# Shaping a minibinder against a Haloferax pterin cluster protein

The target was a pterin cluster protein, or possibly one domain of it, from an unclassified Haloferax. The binder was a helical miniprotein of 88 residues.

Target sequence: MTTTVEVNLTGHVRSAAGTHQVEFTFAGETLRAFLDAFFEAYDVRDLVIAEREADATTRGWARVEQPPGTWRKNPEGEQTRPYARVLVNGVFNENLDGFDTLLEDGDRVALMKPFLYCV

Starting binder: SISLRDVLRILKSLLRKLQEGKTSPAKVESVLESIPPDVTENPELVDILEDILDIFKFTPKLSKDTMIKFLQDLIREVEFEMKKEENQ

Backbone model:
Amino acid sequence: MTTTVEVNLTGHVRSAAGTHQVEFTFAGETLRAFLDAFFEAYDVRDLVIAEREADATTRGWARVEQPPGTWRKNPEGEQTRPYARVLVNGVFNENLDGFDTLLEDGDRVALMKPFLYCV
Amino acid sequence: SISLRDVLRILKSLLRKLQEGKTSPAKVESVLESIPPDVTENPELVDILEDILDIFKFTPKLSKDTMIKFLQDLIREVEFEMKKEENQ
């Protein structure tokens, strides 16, 4: 089973990829499967995935004990779990099913360098 | 040219109007496009401004909640930059 999405690339991701828009077909139906396939084709993973809070573009100065949705921040002082802010049809993945969000043909996926959610 | 304080005032006005349903995504984008990138010397704030503008420009059907969150994040970053400049 394959899924075809319209990928929007912004900011540093756009500059690194050399394009602002690409139609992309991948095997599977989840945001995770899309990202895995996309990062094999475009070398932008380090810009889209923040491995640590310091890798994000924004600096939250308020501690968030529980981020929105099912996303959780790693405990302080430990290796961070990968974090990304991806829009699916104009909605952040953290307000959907995170990396398990289901994609459909014709969906629009926007990739950006992440920044901390600070409310 | 405008200052970060001017930018903050503009963003807060946009946020209020968006929350009250008194503006549109197209108008929000137009106002954000008018903010000069040299309003600050901080490259991270410039990058955030450009990223948000690109998203508004290239992502159709942004939800109202998503636009509000982008504006809130941007306001927070401008406020932080203003405090940093005041302490120098």
């Amino acid at each position: 089973m394959t899924t075809t999405v319209e990928v929007n690339l912004t900011g540093h991701v756009r500059s690194a990829a050399g394009t602002h828009q690409v139609e992309f077909t991948f095997a599977g139906e989840t945001l995770r499967a899309f990202l895995d396939a996309f990062f094999e084709a475009y070398d932008v993973r380090d810009l889209v995935i923040a491995e640590r809070e310091a890798d994000a573009t924004t600096r939250g100065w308020a501690r968030v004990e529980q981020p929105p949705g099912t996303w959780r921040k790693n405990p302080e002082g430990e290796q961070t779990r990968p974090y990304a802010r991806v829009l699916v049809n104009g909605v952040f993945n953290e307000n959907l099913d995170g990396f398990d969000t289901l994609l459909e043909d014709g969906d629009r996926v926007a990739l950006m360098k992440p920044f901390l959610y600070c409310v | 040219s405008i200052s970060l304080r001017d930018v903050l005032r503009i963003l807060k006005s946009l946020l209020r109007k968006l929350q009250e349903g008194k503006t549109s995504p197209a108008k929000v984008e137009s106002v954000l496009e008018s903010i000069p990138p040299d309003v600050t010397e901080n490259p991270e704030l410039v990058d955030i401004l450009e990223d948000i503008l690109d998203i508004f420009k290239f992502t159709p059907k942004l939800s109202k909640d998503t636009m509000i969150k982008f504006l809130q994040d941007l306001i927070r970053e401008v406020e932080f930059e203003m405090k940093k400049e005041e302490n120098q």

The site spanned a strand surface and its neighboring loops. Binder helix 3 lay along target Thr10, Gly11, His12 and Arg14, while helix 4 met target Arg85, Leu87, Phe92, Met112 and Phe115.

All structures and binding effects here were computed, not measured, and could be wrong. Each design was compared with the parent sequence, meaning the best one so far. Swapped residues always belong to the binder, and the partners they touch belong to the target.

## 1. E44G/D47A

Glu44 grazed target Thr57, and Asp47 hydrogen-bonded to His12. The variant's predicted grip was about as tight as before, so the parent sequence stayed. Gly44 made no steady contact and Ala47 only brushed His12, suggesting that the hydrogen bond mattered little in this pose.

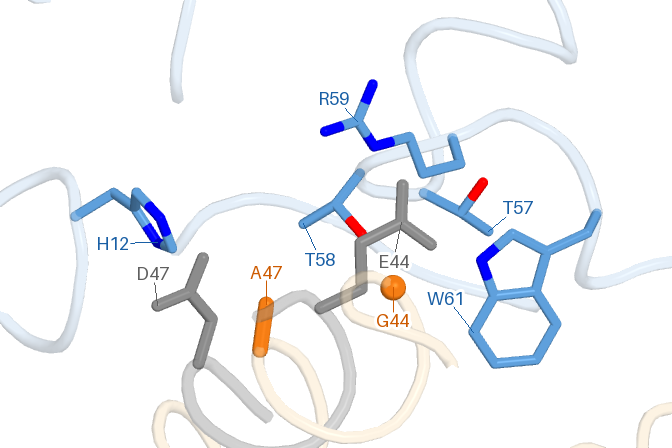
E44G/D47A near target His12 and Thr57, with old side chains gray, new ones orange and target residues blue. In every panel, a dashed line is a polar contact in that particular model; the description keeps to bonds found in a majority of the models.

## 2. E44L/D47S/P60L/E77R

Glu44 and Asp47 met target Thr57 and His12, Pro60 rested on Arg108, and Glu77 on Thr58. Under these swaps, predicted binding was worse, and they were dropped. No reliable pose emerged to explain why.

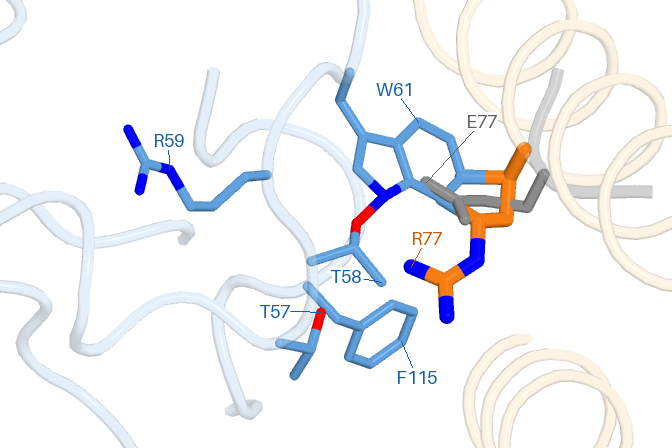
E77R near target Thr58, Arg59 and Trp61.

## 3. D54Q/S63H/T66L/E77Y

Asp54 paired with target Arg14 and bonded to the Gly11 backbone. Ser63 grazed Gly90, Thr66 bonded to its backbone, and Glu77 touched Thr58. The model suggested this variant might well bind less tightly, and it was discarded. Its placement was uncertain, though removing the charge at 54 and the hydroxyl at 66 could have cost polar contacts.

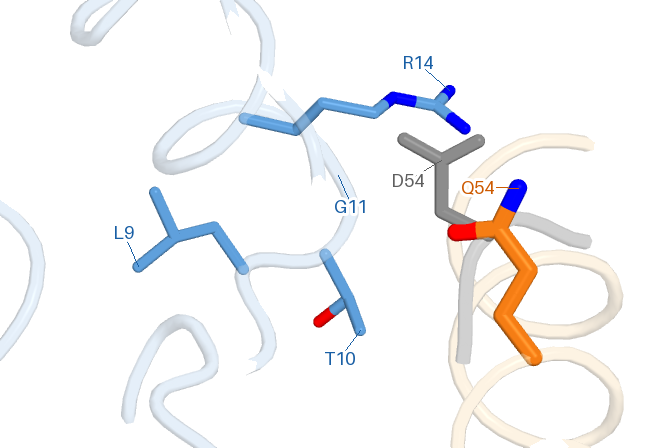
D54Q beside target Thr10, Gly11 and Arg14.

## 4. I55L/D73Y/E77V

Ile55 lay against target Thr10 and Met112, Asp73 formed a salt bridge with Arg85, and Glu77 touched Thr58. With these swaps, predicted binding stayed roughly put, as did the parent sequence. Leu55 added Leu87, Tyr73 met Phe115, Tyr117 and Cys118, and Val77 reached Trp61. The new packing may have merely offset the lost bridge.

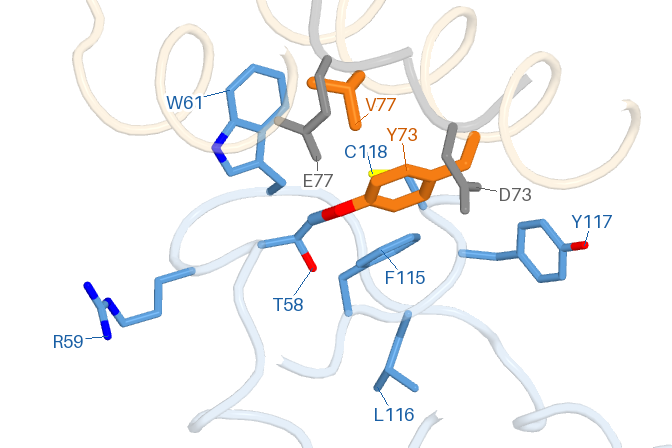
D73Y/E77V near target Trp61, Phe115, Tyr117 and Cys118.

## 5. F70L/L71V

Phe70 sat among target Leu87, Phe92, Met112 and Phe115, while Leu71 had no steady partner. The mutant was expected to bind more avidly and became the parent sequence. Leu70 kept only the two phenylalanines, and Val71 stayed off the interface. Elsewhere, binder Glu44 gained a salt bridge to target Arg59, and binder Thr59 met Ala110. Less bulk may have let the helices settle differently.

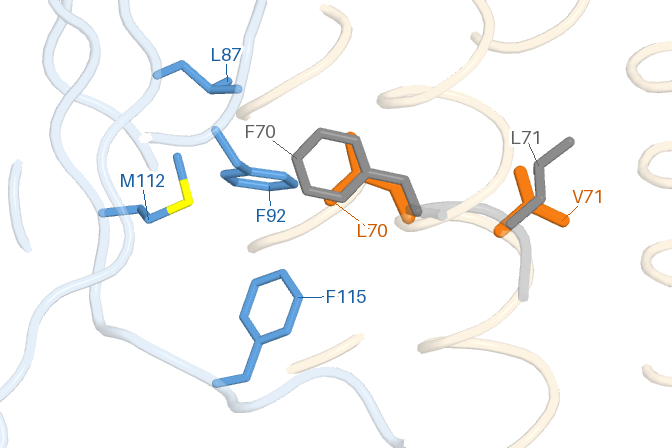
F70L/L71V with target Leu87, Phe92, Met112 and Phe115.

## 6. I48M/D51S/P60A/D73M

Ile48 touched target Thr57, Asp51 now bonded to His12, Pro60 rested on Arg108, and Asp73 paired with Arg85. The modelled complex was likely tighter, and these swaps were kept. The pose shifted: both methionines met Phe115, while Ser51 and Ala60 made only glancing contacts. Binder Glu44 left Arg59 and joined Asp47 in pairing with target Lys113. Removing acids near a hydrophobic patch plausibly helped, though no swap was isolated.

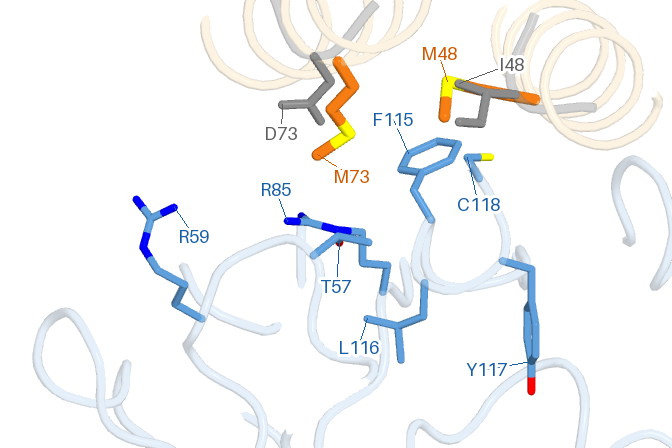
I48M/D73M near target Thr57, Arg85 and Phe115.

## 7. E44D/S51A/A60P/M73H

Glu44 paired with target Lys113, Ser51 skimmed Thr10 and Met112, Ala60 skimmed Arg108, and Met73 lay on Arg85 and Phe115. The computed grip was looser, so the variant was set aside. Asp44 kept its bridge, and Ala51 and Pro60 packed more closely. However, His73 lost Arg85 and binder Asp47 lost Lys113, which may have outweighed those gains.

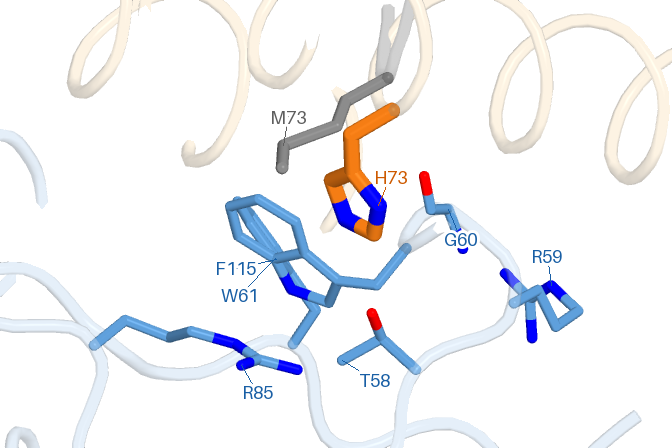
M73H beside target Arg85 and Phe115.

## 8. D47T/I52W

Asp47 bonded to the target His12 backbone and paired with Lys113, while Ile52 had no steady contact. Under D47T/I52W, predicted binding was far worse, and neither swap was kept. Trp52 reached Met112 and Phe115, but Thr47 barely met its neighbors. Asp47 may have become more valuable in the shifted pose, or the tryptophan may have crowded the interface.

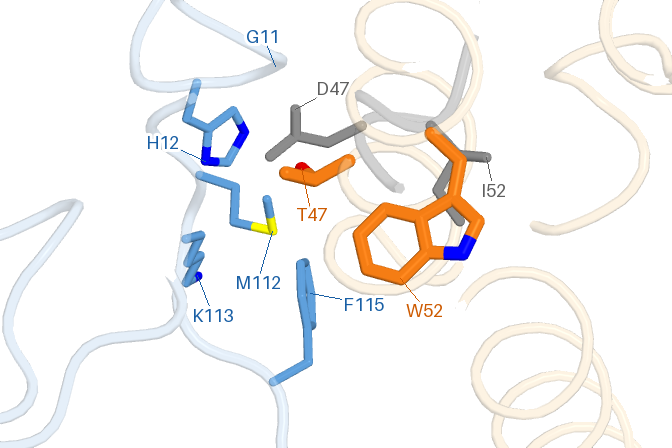
D47T/I52W near target His12, Met112, Lys113 and Phe115.

## 9. S13N/E44D/E77M

Ser13 was off the interface, Glu44 paired with target Lys113, and Glu77 grazed Cys118. By prediction, this variant might well bind as tightly as the parent sequence, which was retained. Asn13 touched nothing steadily and Asp44 lost the bridge, while Met77 and binder Phe80 met target Trp61. Either the changes cancelled or each mattered little.

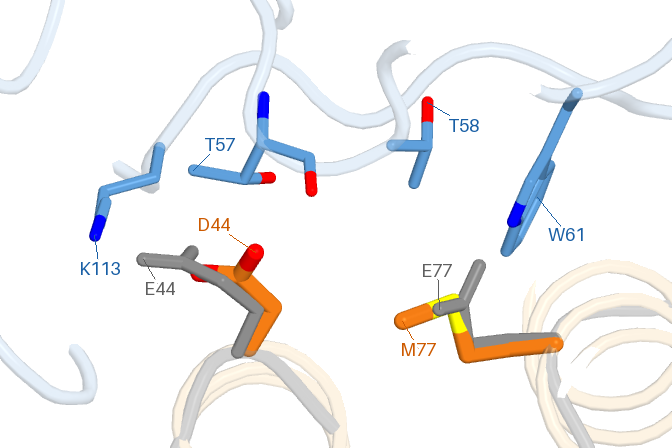
E44D/E77M near target Trp61 and Lys113, with the old binder laid onto the new pose.

## 10. M48Y/S51I/L70I/M73W

Met48 and Met73 lay on target Phe115, Ser51 skimmed Thr10, and Leu70 touched Phe92. With these swaps, predicted binding fell sharply, and the design was abandoned. It had no dependable pose, but so much added bulk and branching may have overfilled the interface.

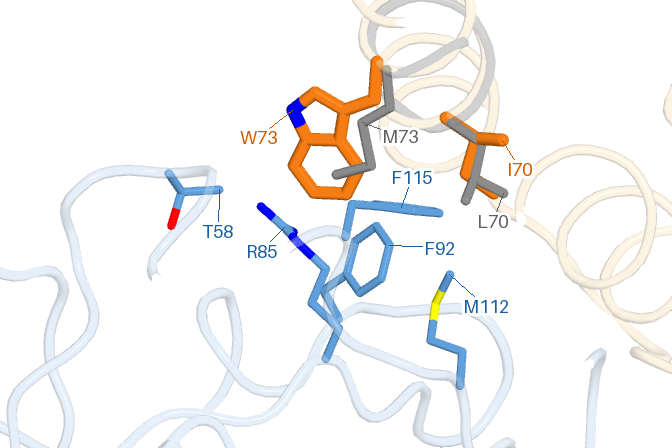
L70I/M73W near target Arg85, Phe92 and Phe115, with the variant laid onto the earlier design's pose.

## 11. F58S/T66S/F80V

Phe58 rested on target His20, Thr66 bonded to the Gly90 backbone and touched Phe92, and Phe80 had no steady partner. The mutant was expected to bind more avidly and became the parent sequence. Ser58 met Asn8, Ser66 preserved the threonine's contacts, and Val80 reached Trp61. Binder Ser51 and Leu70 also packed against Thr10 and Met112, respectively, so smaller side chains may have allowed a closer fit.

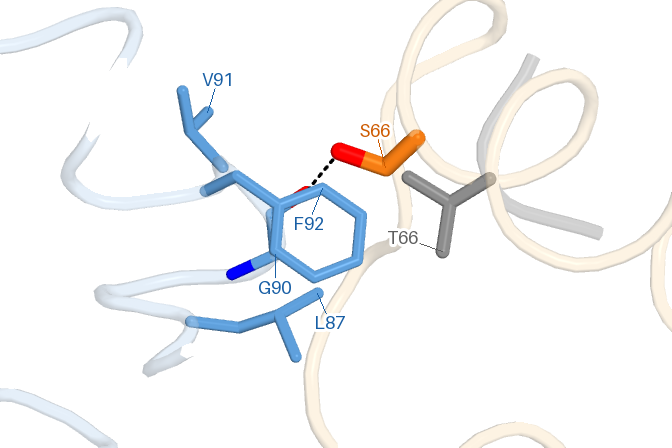
T66S beside target Gly90 and Phe92.

## 12. D47L/S58H

Asp47 held target Lys113 and the His12 backbone, and Ser58 touched Asn8. The modelled complex was likely much looser, so the parent sequence stood. His58 met His20 instead. Leu47 still leaned on His12 but could form neither a hydrogen bond nor a salt bridge, a plausible cause of the decline.

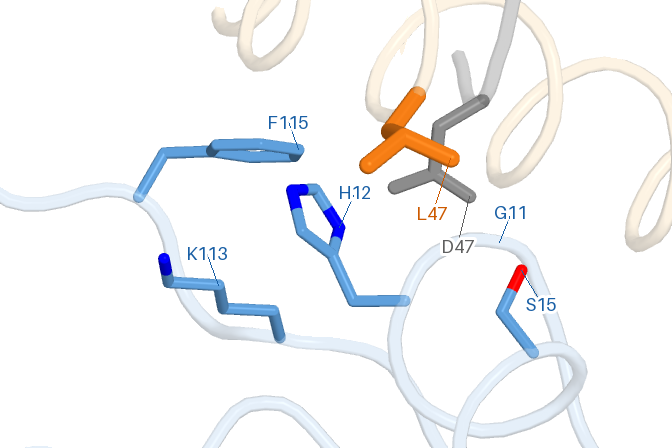
D47L beside target His12 and Lys113.

## 13. S30K/E50T/S63A/D65L

Ser30 and Asp65 had no steady partners, Glu50 paired with target Arg14, and Ser63 made a backbone hydrogen bond with Gly90. The predicted grip was tighter, and all the swaps were carried forward. Ala63 kept that bond, which needs no particular side chain. Lys30 stayed off the interface, Thr50 gave up the bridge, and Leu65 only grazed Asn95. These contacts did not explain the gain.

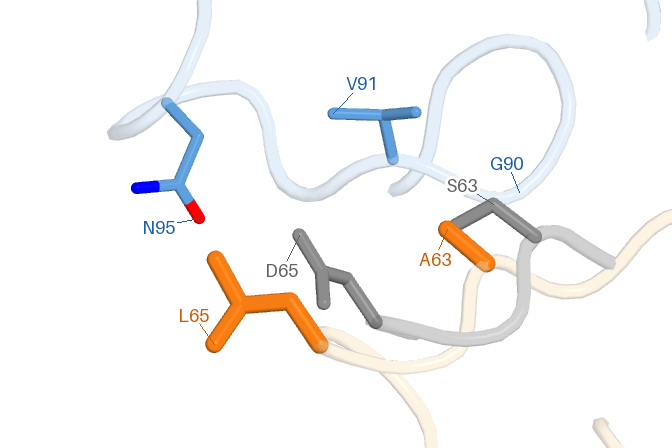
S63A/D65L near target Gly90, Val91 and Asn95.

## 14. D54E/L62D/L70F/R76Q

Asp54 held target Gly11 and Arg14, Leu62 touched Gly90, Leu70 lay on Phe92 and Met112, and Arg76 touched Leu116. Under these swaps, computed binding was far worse, and they were dropped. No trustworthy pose emerged, though restoring Phe70 may have undone the earlier improvement in fit.

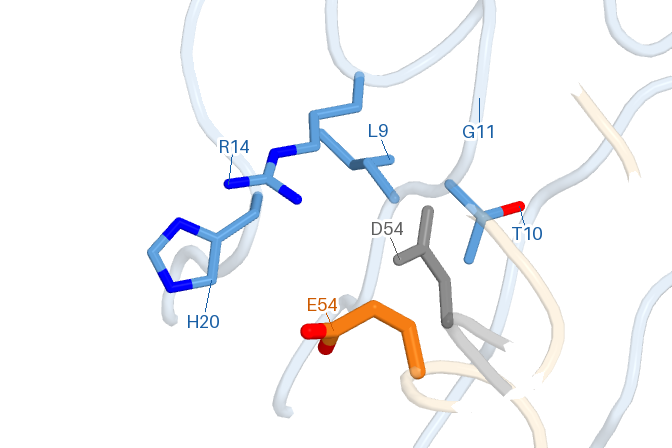
D54E beside target Thr10, Gly11 and Arg14.

## 15. D47L/S51D/K69A

Asp47 held target His12 and Lys113, Ser51 now bonded to Thr10, and Lys69 paired with Glu94 and bonded to Asn95. The model suggested this variant might well bind far less tightly, and it was discarded. Leu47, Asp51 and Ala69 merely touched His12, Phe115 and Phe92, respectively. Losing polar links on both helices probably contributed.

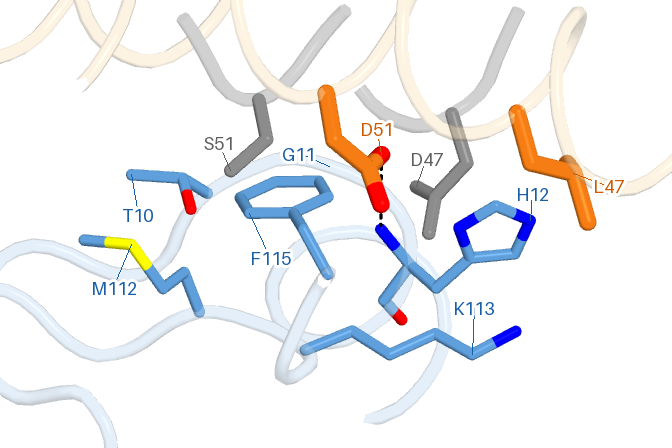
D47L/S51D near target Thr10, His12, Lys113 and Phe115.

## 16. D47N/D54E/A63G/K69L

Asp47, Asp54 and Lys69 paired with target Lys113, Arg14 and Glu94, respectively, and Ala63 bonded to Gly90. With these swaps, predicted binding went down steeply, leaving the parent sequence in place. Glu54 reproduced the aspartate's contacts, and Asn47 kept the His12 bond but lost Lys113. Leu69 lost its polar partners, and flexible Gly63 lost its backbone bond. The missing charges may have mattered most.

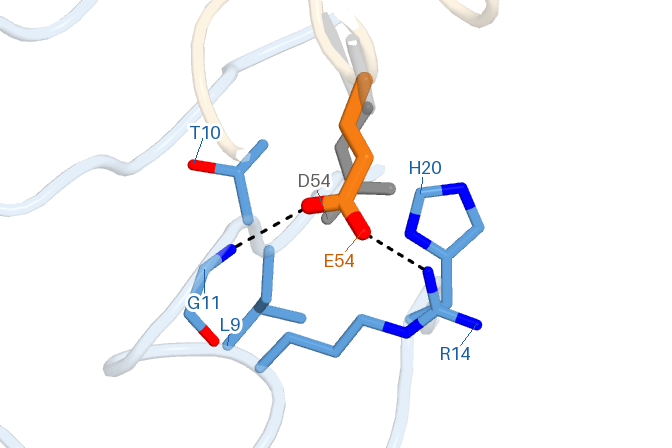
D54E with target Thr10, Gly11 and Arg14.

## 17. L18V/A60P/L62I

Leu18 and Ala60 had no steady target contact, and Leu62 rested on Gly90. The mutant was expected to bind more avidly and became the parent sequence. Val18 remained off the interface, and Pro60 and Ile62 made only light contacts. Binder Ser58 gained a backbone hydrogen bond to target Arg108, while Ile55 left Met112. A stiffer loop may have helped, although Pro60 had also appeared in the weaker prediction for design 7.

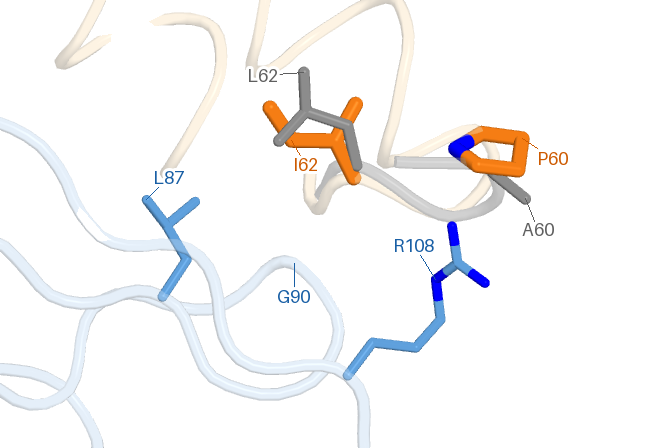
A60P/L62I near target Leu87, Gly90 and Arg108.

## 18. K17R/E44D/S51D/M73D

Lys17 was off the interface, Glu44 paired with target Lys113, Ser51 touched Phe115, and Met73 lay on Arg85, Phe92 and Tyr117. The modelled complex was likely much looser, and the swaps were not kept. The pose shifted. Asp51 bonded to His12 and Asp73 to Arg85 and Tyr117, but Asp44 and binder Asp47 both lost Lys113. Acids near the aromatic patch may have displaced the more favorable arrangement.

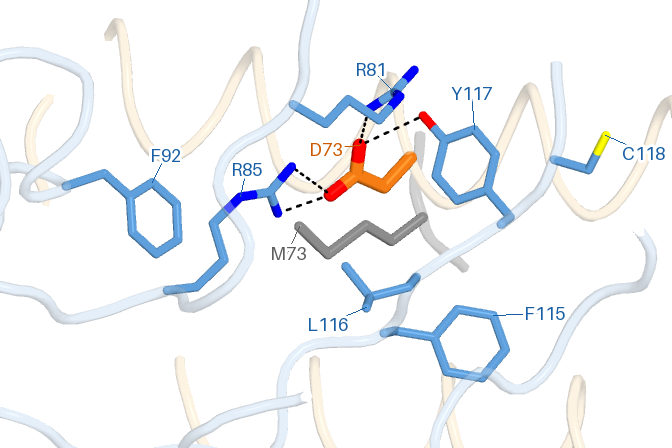
M73D beside target Arg85, Phe92 and Tyr117.

## What the target wants from a binder

Design 17 was the best overall, with a confidently modelled interface and far better predicted binding than the start.

Final binder: SISLRDVLRILKSLLRKVQEGKTSPAKVEKVLESIPPDVTENPELVDMLTSILDIFKSTPKIAKLSMIKLVQMLIREVEVEMKKEENQ

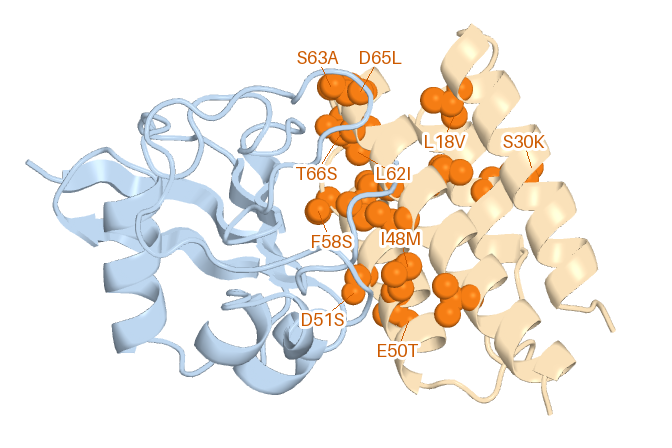
The final complex, with the target pale blue, the binder pale orange and side chains that differ from the start as orange spheres.

The predictions favored moderately sized hydrophobic residues at the center: binder Met48 on target Phe115, Ile55 on Thr10 and Leu87, Leu70 on Phe92 and Met112, and Met73 on Arg85, Phe92 and Tyr117. Serines suited binder positions 51, 58 and 66, with Ser66 and the Ala63 backbone both bonding to target Gly90.

Around that center, they favored complementary charges: binder Asp47 for target Lys113 and the His12 backbone, Asp54 for Arg14 and the Gly11 backbone, and Lys69 for Glu94 and Asn95. Binder Glu44 also paired with Lys113 but seemed more expendable.

Once the pose had shifted, the predictions disfavored designs that removed the charge at binder 47 or 69, returned acids to 51 or 73, or crowded the center with large aromatics. Every design that changed Asp54 also fared worse. Because swaps always came in groups, these preferences remained inferences about individual positions.